The target is tRNA(adenine(34)) deaminase.

Target sequence: MDSFMAAAIAEARQGLSEGGIPIGSVLVKDGKIIGRGHNKRVQDNDPVTHAEIDCLRNAGRIGKYDDTVLYSTLMPCYLCAGAVVQFGIKKVIAGESTTFAGAREFMESHGVETIDLNLDECKQLMRDFIAQKPRLWNEDIGK

Starting binder: VKAILKRIIEARIARLRARIDRLQRERRSIPYDGSNAEEVDRIADEIQRLSDRLAALYRILNAL

A model of the two together, with the target as the first chain:
Amino acid sequence: MDSFMAAAIAEARQGLSEGGIPIGSVLVKDGKIIGRGHNKRVQDNDPVTHAEIDCLRNAGRIGKYDDTVLYSTLMPCYLCAGAVVQFGIKKVIAGESTTFAGAREFMESHGVETIDLNLDECKQLMRDFIAQKPRLWNEDIGK
Amino acid sequence: VKAILKRIIEARIARLRARIDRLQRERRSIPYDGSNAEEVDRIADEIQRLSDRLAALYRILNAL
């Protein structure tokens, strides 16, 4: 498994242990993780702090994003895809998109390369969570 | 024995995560003005090193 995706999964598992939605992200530049985070809806009582947003905040102000790669354990939603497109992130690697298709087509239509690793670990993590807390998941996706 | 070992690994994970959280707070406090590239690089290197260690601890925990 790619070490960067493994770090994103570790963020997701940490989020789960805190009672949150198990989605994690890392931002990579020059072969290094420059920021990492996980969904904080429950932890921070914050409906907009998805894993990708937490990750981008933690990376700080870097100015240019065209040489970065965003890893997320789940395909980014429209909120986070907007940040990807707005900042000029050119490559997104998702752990899976079976649980949630996200905004893949939107990102690709704006020139973002998306890769879906289709990892069983990522899918299982979300399936187990949704089975236990379906309302929390529905809240996070506006349902 | 397994329960004790699990608690030890979880405590080490918590300590590594606290160090990463502190590094990320430090990174966020650095203004975007170009004068601090060496400090930014040192923080990124340390986050990467701790991230590798954290991943190894999670593999051990998942095997228990």

Every structure and binding change below was computed by structure prediction, and none was measured.

Ser51Ala + Leu54Ala was predicted to fall far short of the starting design, the first incumbent. Both positions lie on the binder's second helix, where Ser51 had hydrogen-bonded to target Arg36 and Leu54 had only grazed it. With two alanines, the binder could no longer be placed reliably. The lost hydroxyl was the more obvious suspect, but this pair did not separate the mutations.

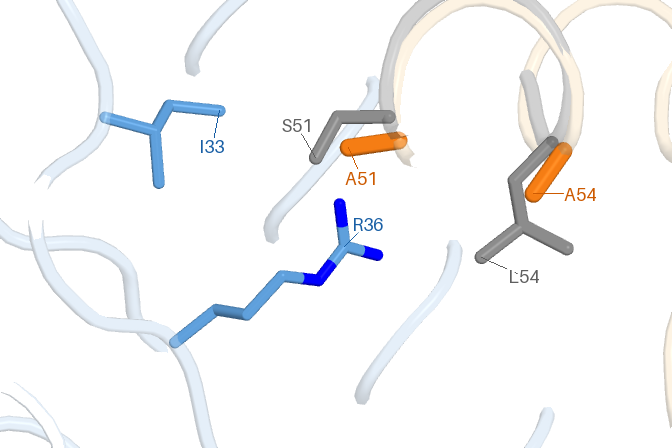
Ser51Ala + Leu54Ala overlaid on the earlier pose near target Ile33 and Arg36, with old side chains gray, new ones orange and target residues blue. In every panel, a dashed line is a polar contact in that particular model; only those that persist from model to model count as bonds in the text.

With Arg17Ser + Asp41Tyr, the binder was predicted to grip about the same, so the incumbent stayed. On the first helix, Arg17 had formed a salt bridge with target Glu11 and packed against Gln14, but it also sat near the target's positive Arg36. Serine made just a hydrogen bond to Gln14, so losing an attraction and a repulsion may have roughly cancelled out. On the second helix, Asp41 had brushed target Lys32, and tyrosine found no steady partner.

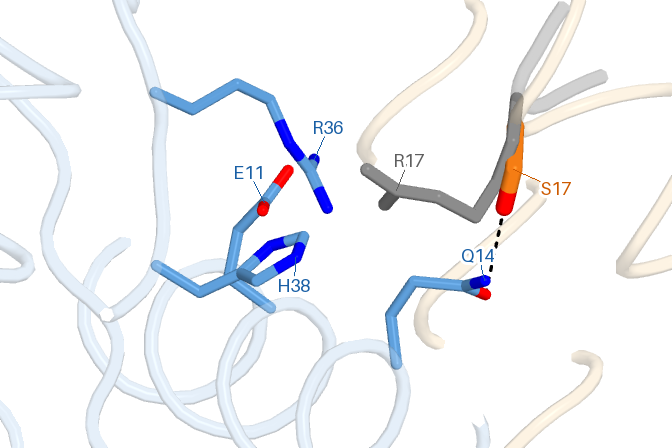
Arg17Ser beside target Glu11, Gln14, Arg36 and His38.

The Tyr32Thr + Asp45Phe variant was predicted to bind far worse. Binder Tyr32, in the loop between the helices, had rested on target loop residues Arg61, Ile62 and Gly63, while Asp45 on the second helix had paired with target Lys32. Threonine offers much less packing surface and phenylalanine cannot form a salt bridge. Either loss could explain why no dependable pose emerged.

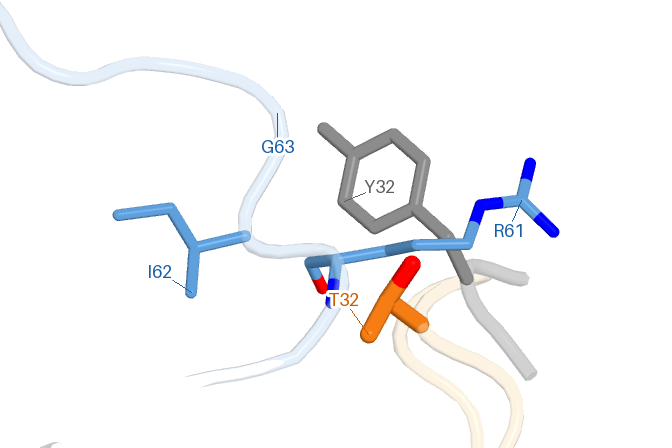
Tyr32Thr overlaid on the earlier pose near target Arg61, Ile62 and Gly63.

Arg28Ser + Gln48Ala was predicted to underperform the incumbent badly. Arg28 on the first helix had lain against target Arg57 and Asn58, hydrogen-bonding to the latter. Gln48 on the second had touched target Ile33 and bonded to its backbone. The shorter replacements probably could not reach those partners, though the modelled complex was too uncertain to show this.

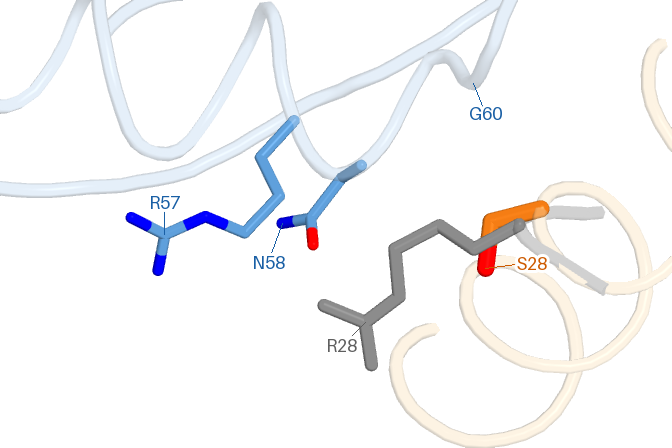
Arg28Ser overlaid on the earlier pose near target Arg57, Asn58 and Gly60.

With Ala44Lys + Tyr58Leu, both on the second helix, the predicted grip was far weaker and the binder's placement became doubtful. Ala44 had sat just within reach of target Lys32, Ile33 and Ile34, so lysine may have brought like charges together. Tyr58 had packed against target Ala10 and hydrogen-bonded to Gln14, a bond that leucine's side chain cannot make.

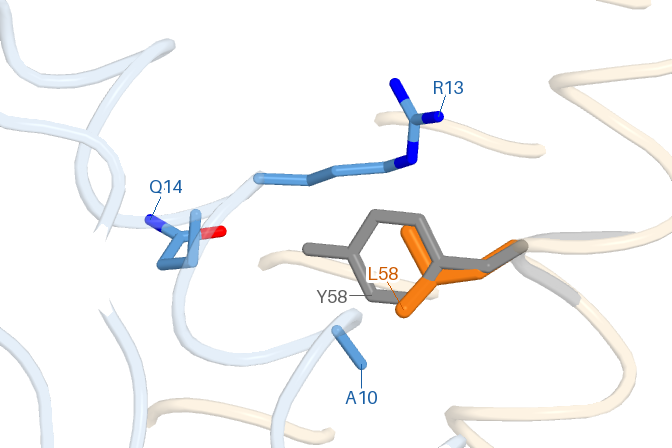
Tyr58Leu overlaid on the earlier pose near target Ala10, Arg13 and Gln14.

The Ser51Ala variant was predicted to bind far worse, with no trustworthy pose. This isolated one half of the first pair and showed that it was damaging enough alone. Alanine differs from serine only by the hydroxyl, which suggests that giving up the hydrogen bond to target Arg36 with nothing in return was costly.

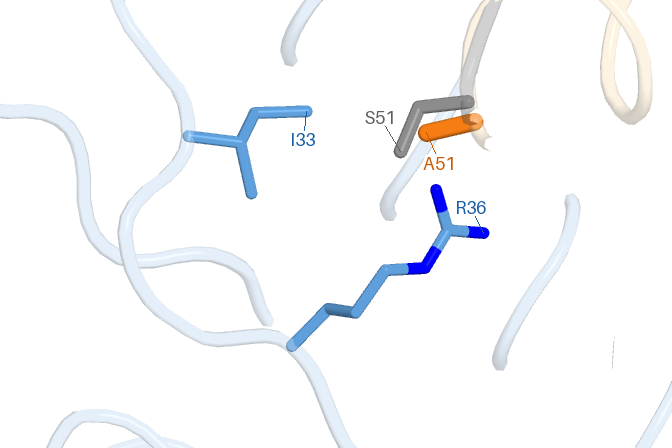
Ser51Ala overlaid on the earlier pose near target Ile33 and Arg36.

Tyr32Phe + Gln48Lys ranked far below the incumbent in predicted binding, and could not be docked with confidence. Phenylalanine kept the ring that had lain on the target's loop but dropped its hydroxyl. Lysine replaced the amide that had bonded to the backbone of target Ile33, and would put a positive charge near target Lys32. Neither mutation could be blamed individually.

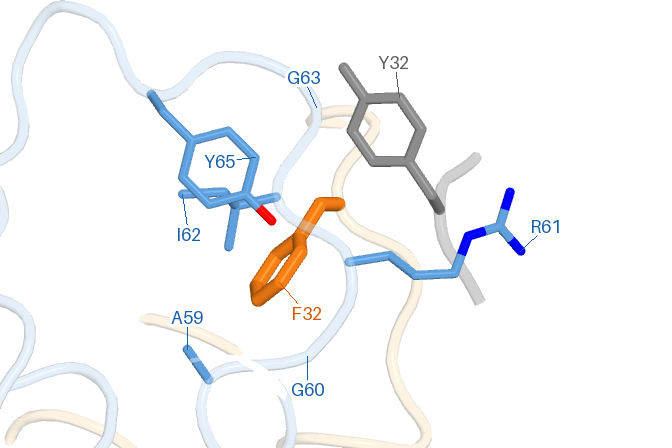
Tyr32Phe overlaid on the earlier pose near target Ala59 through Gly63 and Tyr65.

With Gln24Phe, the binder was predicted to grip better, and this became the incumbent. Gln24 on the first helix had contacted target Arg36 and Asn58 and bonded to the Arg36 backbone. Phenylalanine gave up that bond but kept both contacts and spread onto Ile34 and Gly35 of the target's strand. Glycine leaves the backbone exposed, which plausibly suits a flat ring.

The neighbours shifted too. Binder Asp21 gained a salt bridge with target Arg36, and binder Arg27 traded a backbone bond at target Arg61 for one at Ile34. Binder Arg28 left target Arg57 and moved its hydrogen bond to the backbone of Asn58.

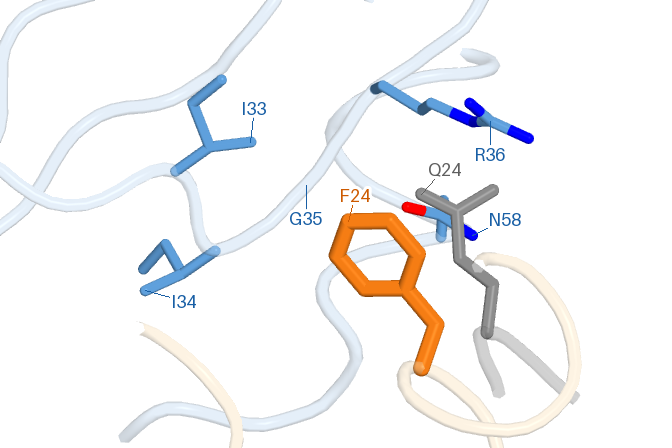
Gln24Phe beside target Ile33, Ile34, Gly35, Arg36 and Asn58.

The Arg27Lys + Gln48Met variant was predicted to bind far worse than the new incumbent. On the first helix, lysine preserved arginine's backbone bonds to target Ile34 and Ala59 but lost its packing against Ala59. Methionine widened position 48's contact from target Ile33 to include Phe4 and Lys32. Although some contacts appeared elsewhere, binder Ile20 and Asp21 let go of target Arg36, and Phe24 left target Asn58. This mixed exchange did not clearly explain so large a drop.

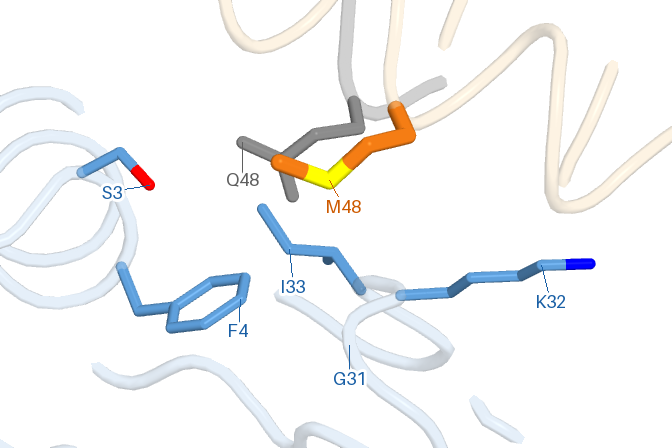
Gln48Met beside target Ser3, Phe4, Gly31, Lys32 and Ile33.

Ile30Leu + Ala44Tyr was predicted to outperform the incumbent, and both mutations were carried forward. Loop position 30 had no steady target contact before or after. Ala44 had by now been touching target Lys32, and tyrosine extended that contact to Ile34. Binder Tyr32 also gained contacts with target Ala59 and Gly60. Target Arg36 bonded to binder Ser51 while parting from Ile20 and Asp21. Covering a hydrophobic strand residue with a ring is a plausible benefit, but Ala44Tyr was not tested alone.

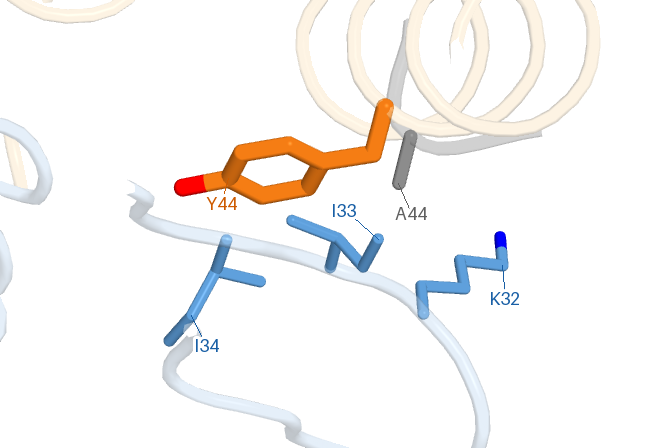
Ala44Tyr beside target Lys32, Ile33 and Ile34.

With Phe24His + Ala55Gly, the binder was expected to grip far worse, and its position was unresolved. Histidine put a smaller, more polar ring where Phe24 had covered the target's strand. Glycine removed the methyl group that had touched target Ala6, and may also have loosened the binder's second helix.

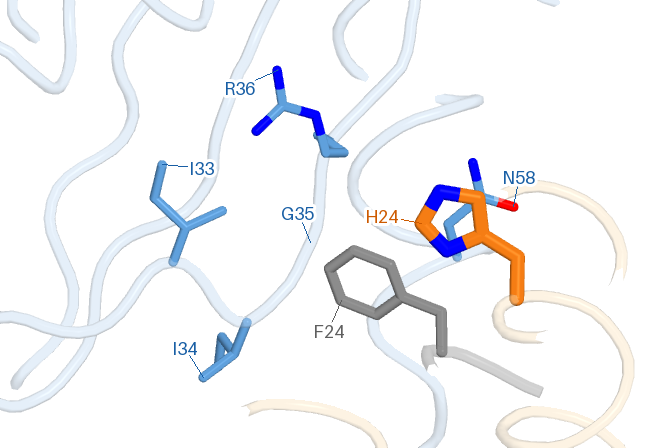
Phe24His beside target Ile33, Ile34, Gly35, Arg36 and Asn58.

The Phe24Gln + Ser51Ala variant was predicted to bind far worse, again without a reliable complex. It removed both the ring on the target's strand and the hydroxyl bonded to target Arg36. Binder Leu30 and Tyr44 evidently could not make up for the combined loss.

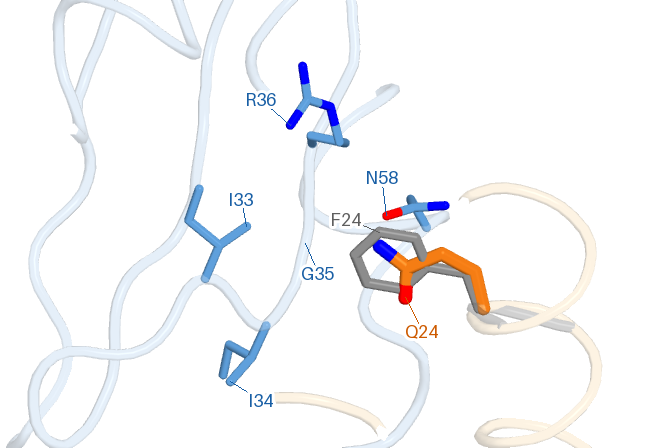
Phe24Gln overlaid on the earlier pose near target Ile33 through Arg36 and Asn58.

Ser51Phe was predicted to underperform the incumbent. The ring exchanged serine's hydrogen bond for packing against target Ala7, Ile33 and Arg36. Some contacts were gained nearby, including binder Asp21's salt bridge, but Gln48 lost its bond to the target Ile33 backbone and Ala55 left target Ala6. The penalty was milder than alanine's had been in the starting design, perhaps because added packing partly repaid the missing hydroxyl.

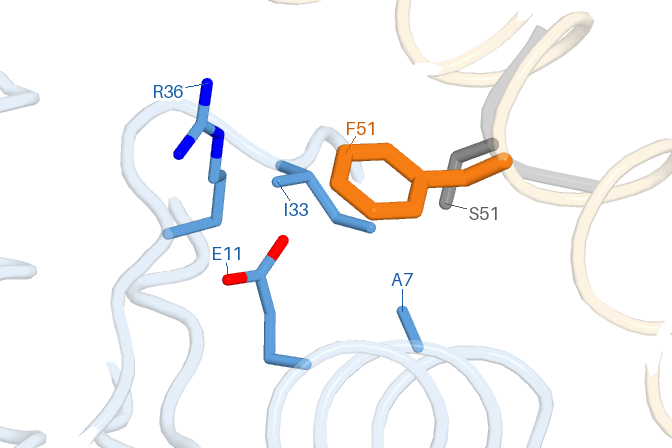
Ser51Phe beside target Ala7, Glu11, Ile33 and Arg36.

With Asp41Glu + Asn62Tyr, the modelled grip was worse. The longer glutamate turned a marginal contact with target Lys32 into a salt bridge. Near the end of the second helix, tyrosine kept Asn62's packing against target Arg13 but lost its hydrogen bond, and binder Phe24 slipped off target Asn58. Those losses may have outweighed the new charge pair, since exposed salt bridges often contribute little.

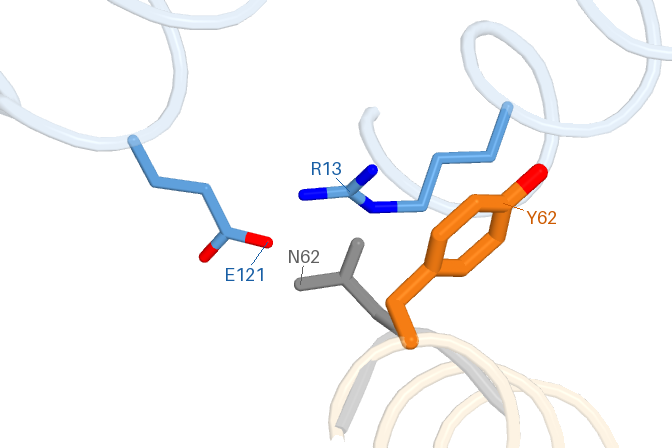
Asn62Tyr beside target Arg13 and Glu121.

The Phe24Tyr variant was predicted to bind far worse. The ring still covered target Ile34, Gly35 and Arg36, and even gained a hydrogen bond to the Gly35 backbone. However, it no longer touched target Asn58, and binder Gln48 lost its bond to target Ile33. Accommodating the hydroxyl may have disturbed a close fit, although the contact changes looked modest for such a penalty.

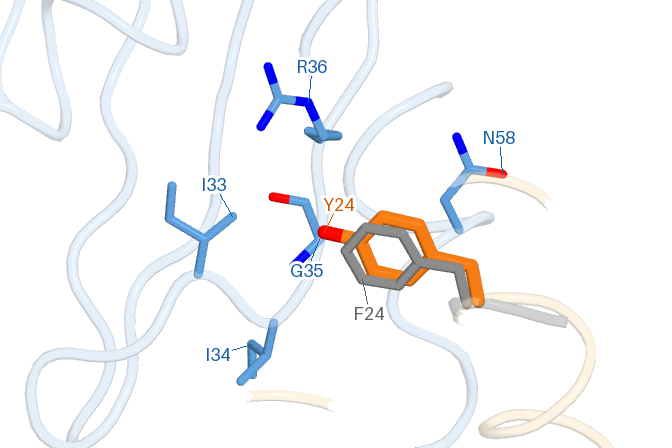
Phe24Tyr beside target Ile33, Ile34, Gly35, Arg36 and Asn58.

Tyr32Trp + Tyr44Val trailed the incumbent in predicted binding. Tyr32 had bonded to the backbone of target Ala59 and lain along Gly60, Arg61 and Ile62, whereas the bulkier tryptophan touched only Arg61 and Gly63. Valine still reached target Lys32 and Ile34, with less surface to offer. Target Arg36 lost its bond to binder Ser51 and regained Ile20 and Asp21. A poorer fit on either the loop or the strand could have been responsible.

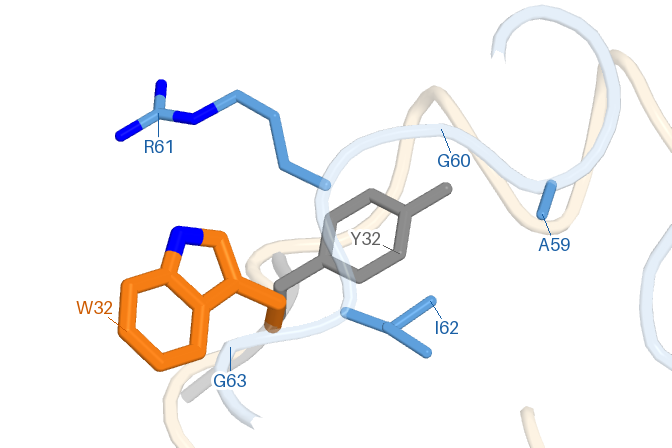
Tyr32Trp beside target Ala59 through Gly63.

With Gln48Asn + Arg59Tyr, the binder was predicted to grip better, and both mutations joined the incumbent. The shorter asparagine kept glutamine's packing and backbone bond at target Ile33 and added contact with Lys32, which binder Tyr44 relinquished. Farther along the second helix, Arg59 had only skimmed target Ala6, and tyrosine made no lasting contact. A snugger amide is the more visible explanation, though an indirect effect of Tyr59 could not be excluded.

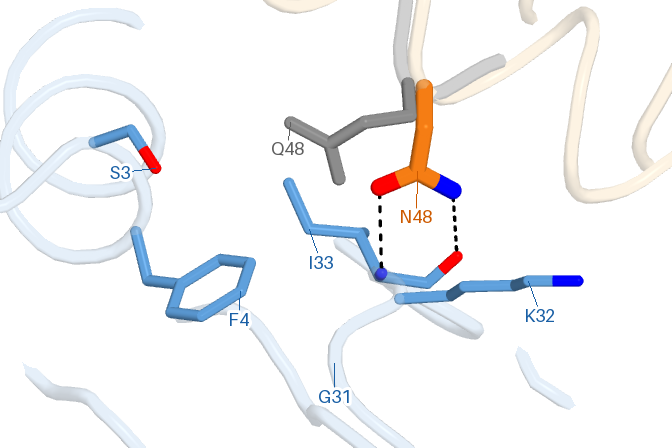
Gln48Asn beside target Ser3, Phe4, Gly31, Lys32 and Ile33.

The Phe24Ile variant was predicted to bind far worse. Isoleucine touched only target Arg36, leaving Ile34, Gly35 and Asn58. Binder Arg28 now rested against target Asn58 but lost its backbone bond there and its contact with Gly60. Hydrophobicity alone seemed insufficient, probably because a short, branched side chain cannot span the same surface as a phenyl ring.

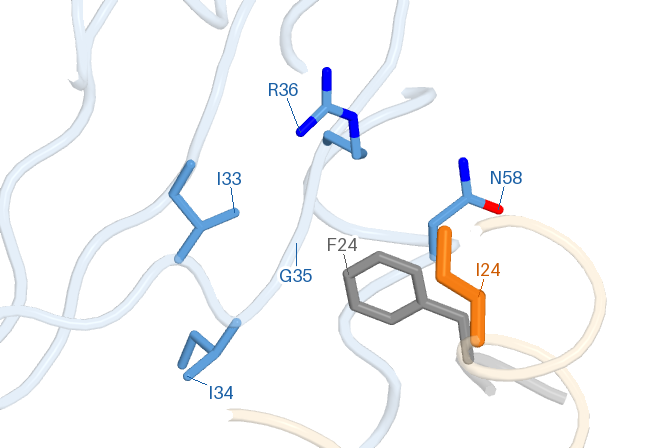
Phe24Ile beside target Ile33, Ile34, Gly35, Arg36 and Asn58.

The best design overall carried Gln24Phe + Ile30Leu + Ala44Tyr + Gln48Asn + Arg59Tyr. It was predicted to bind far better than the start, with a confidently modelled interface.

Final binder: VKAILKRIIEARIARLRARIDRLFRERRSLPYDGSNAEEVDRIYDEINRLSDRLAALYYILNAL

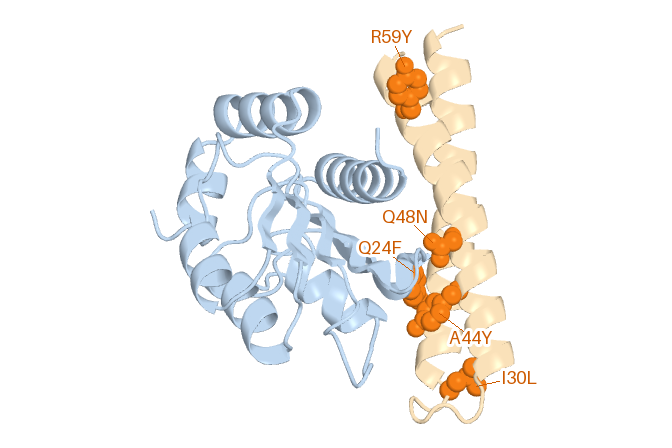
The final complex, with the target pale blue, the binder pale orange and the side chains that differ from the start as orange spheres.

For this target, the predictions favored a binder that covers the strand from Lys32 to Arg36. The clearest preference was phenylalanine at binder position 24, lying across target Ile34, Gly35, Arg36 and Asn58. Glutamine, tyrosine and isoleucine each did worse there. Serine at 51, within bonding reach of target Arg36, beat both alanine and phenylalanine.

Paired mutations gave more tentative support to tyrosine at binder position 44 over target Ile34, a side-chain amide at 48 for the target Ile33 backbone, and tyrosine at 32 along the target's Gly60 to Ile62 loop. Binder Arg28, Asp45, Ala55, Tyr58 and Asn62, which met target Asn58, Lys32, Ala6, Gln14 and Arg13 respectively, looked worth keeping on similarly shared evidence. Binder Arg17 appeared replaceable, and Leu30 and Tyr59 had no demonstrated role of their own.

The predictions went against variants that put lysine at binder position 44 or 48, near target Lys32, and against most that stripped away hydrogen-bonding groups. They also gave no assurance that an extra contact would help: variants with a new hydrogen bond from Tyr24, a salt bridge from Glu41 or wider packing from Met48 were all predicted to bind worse.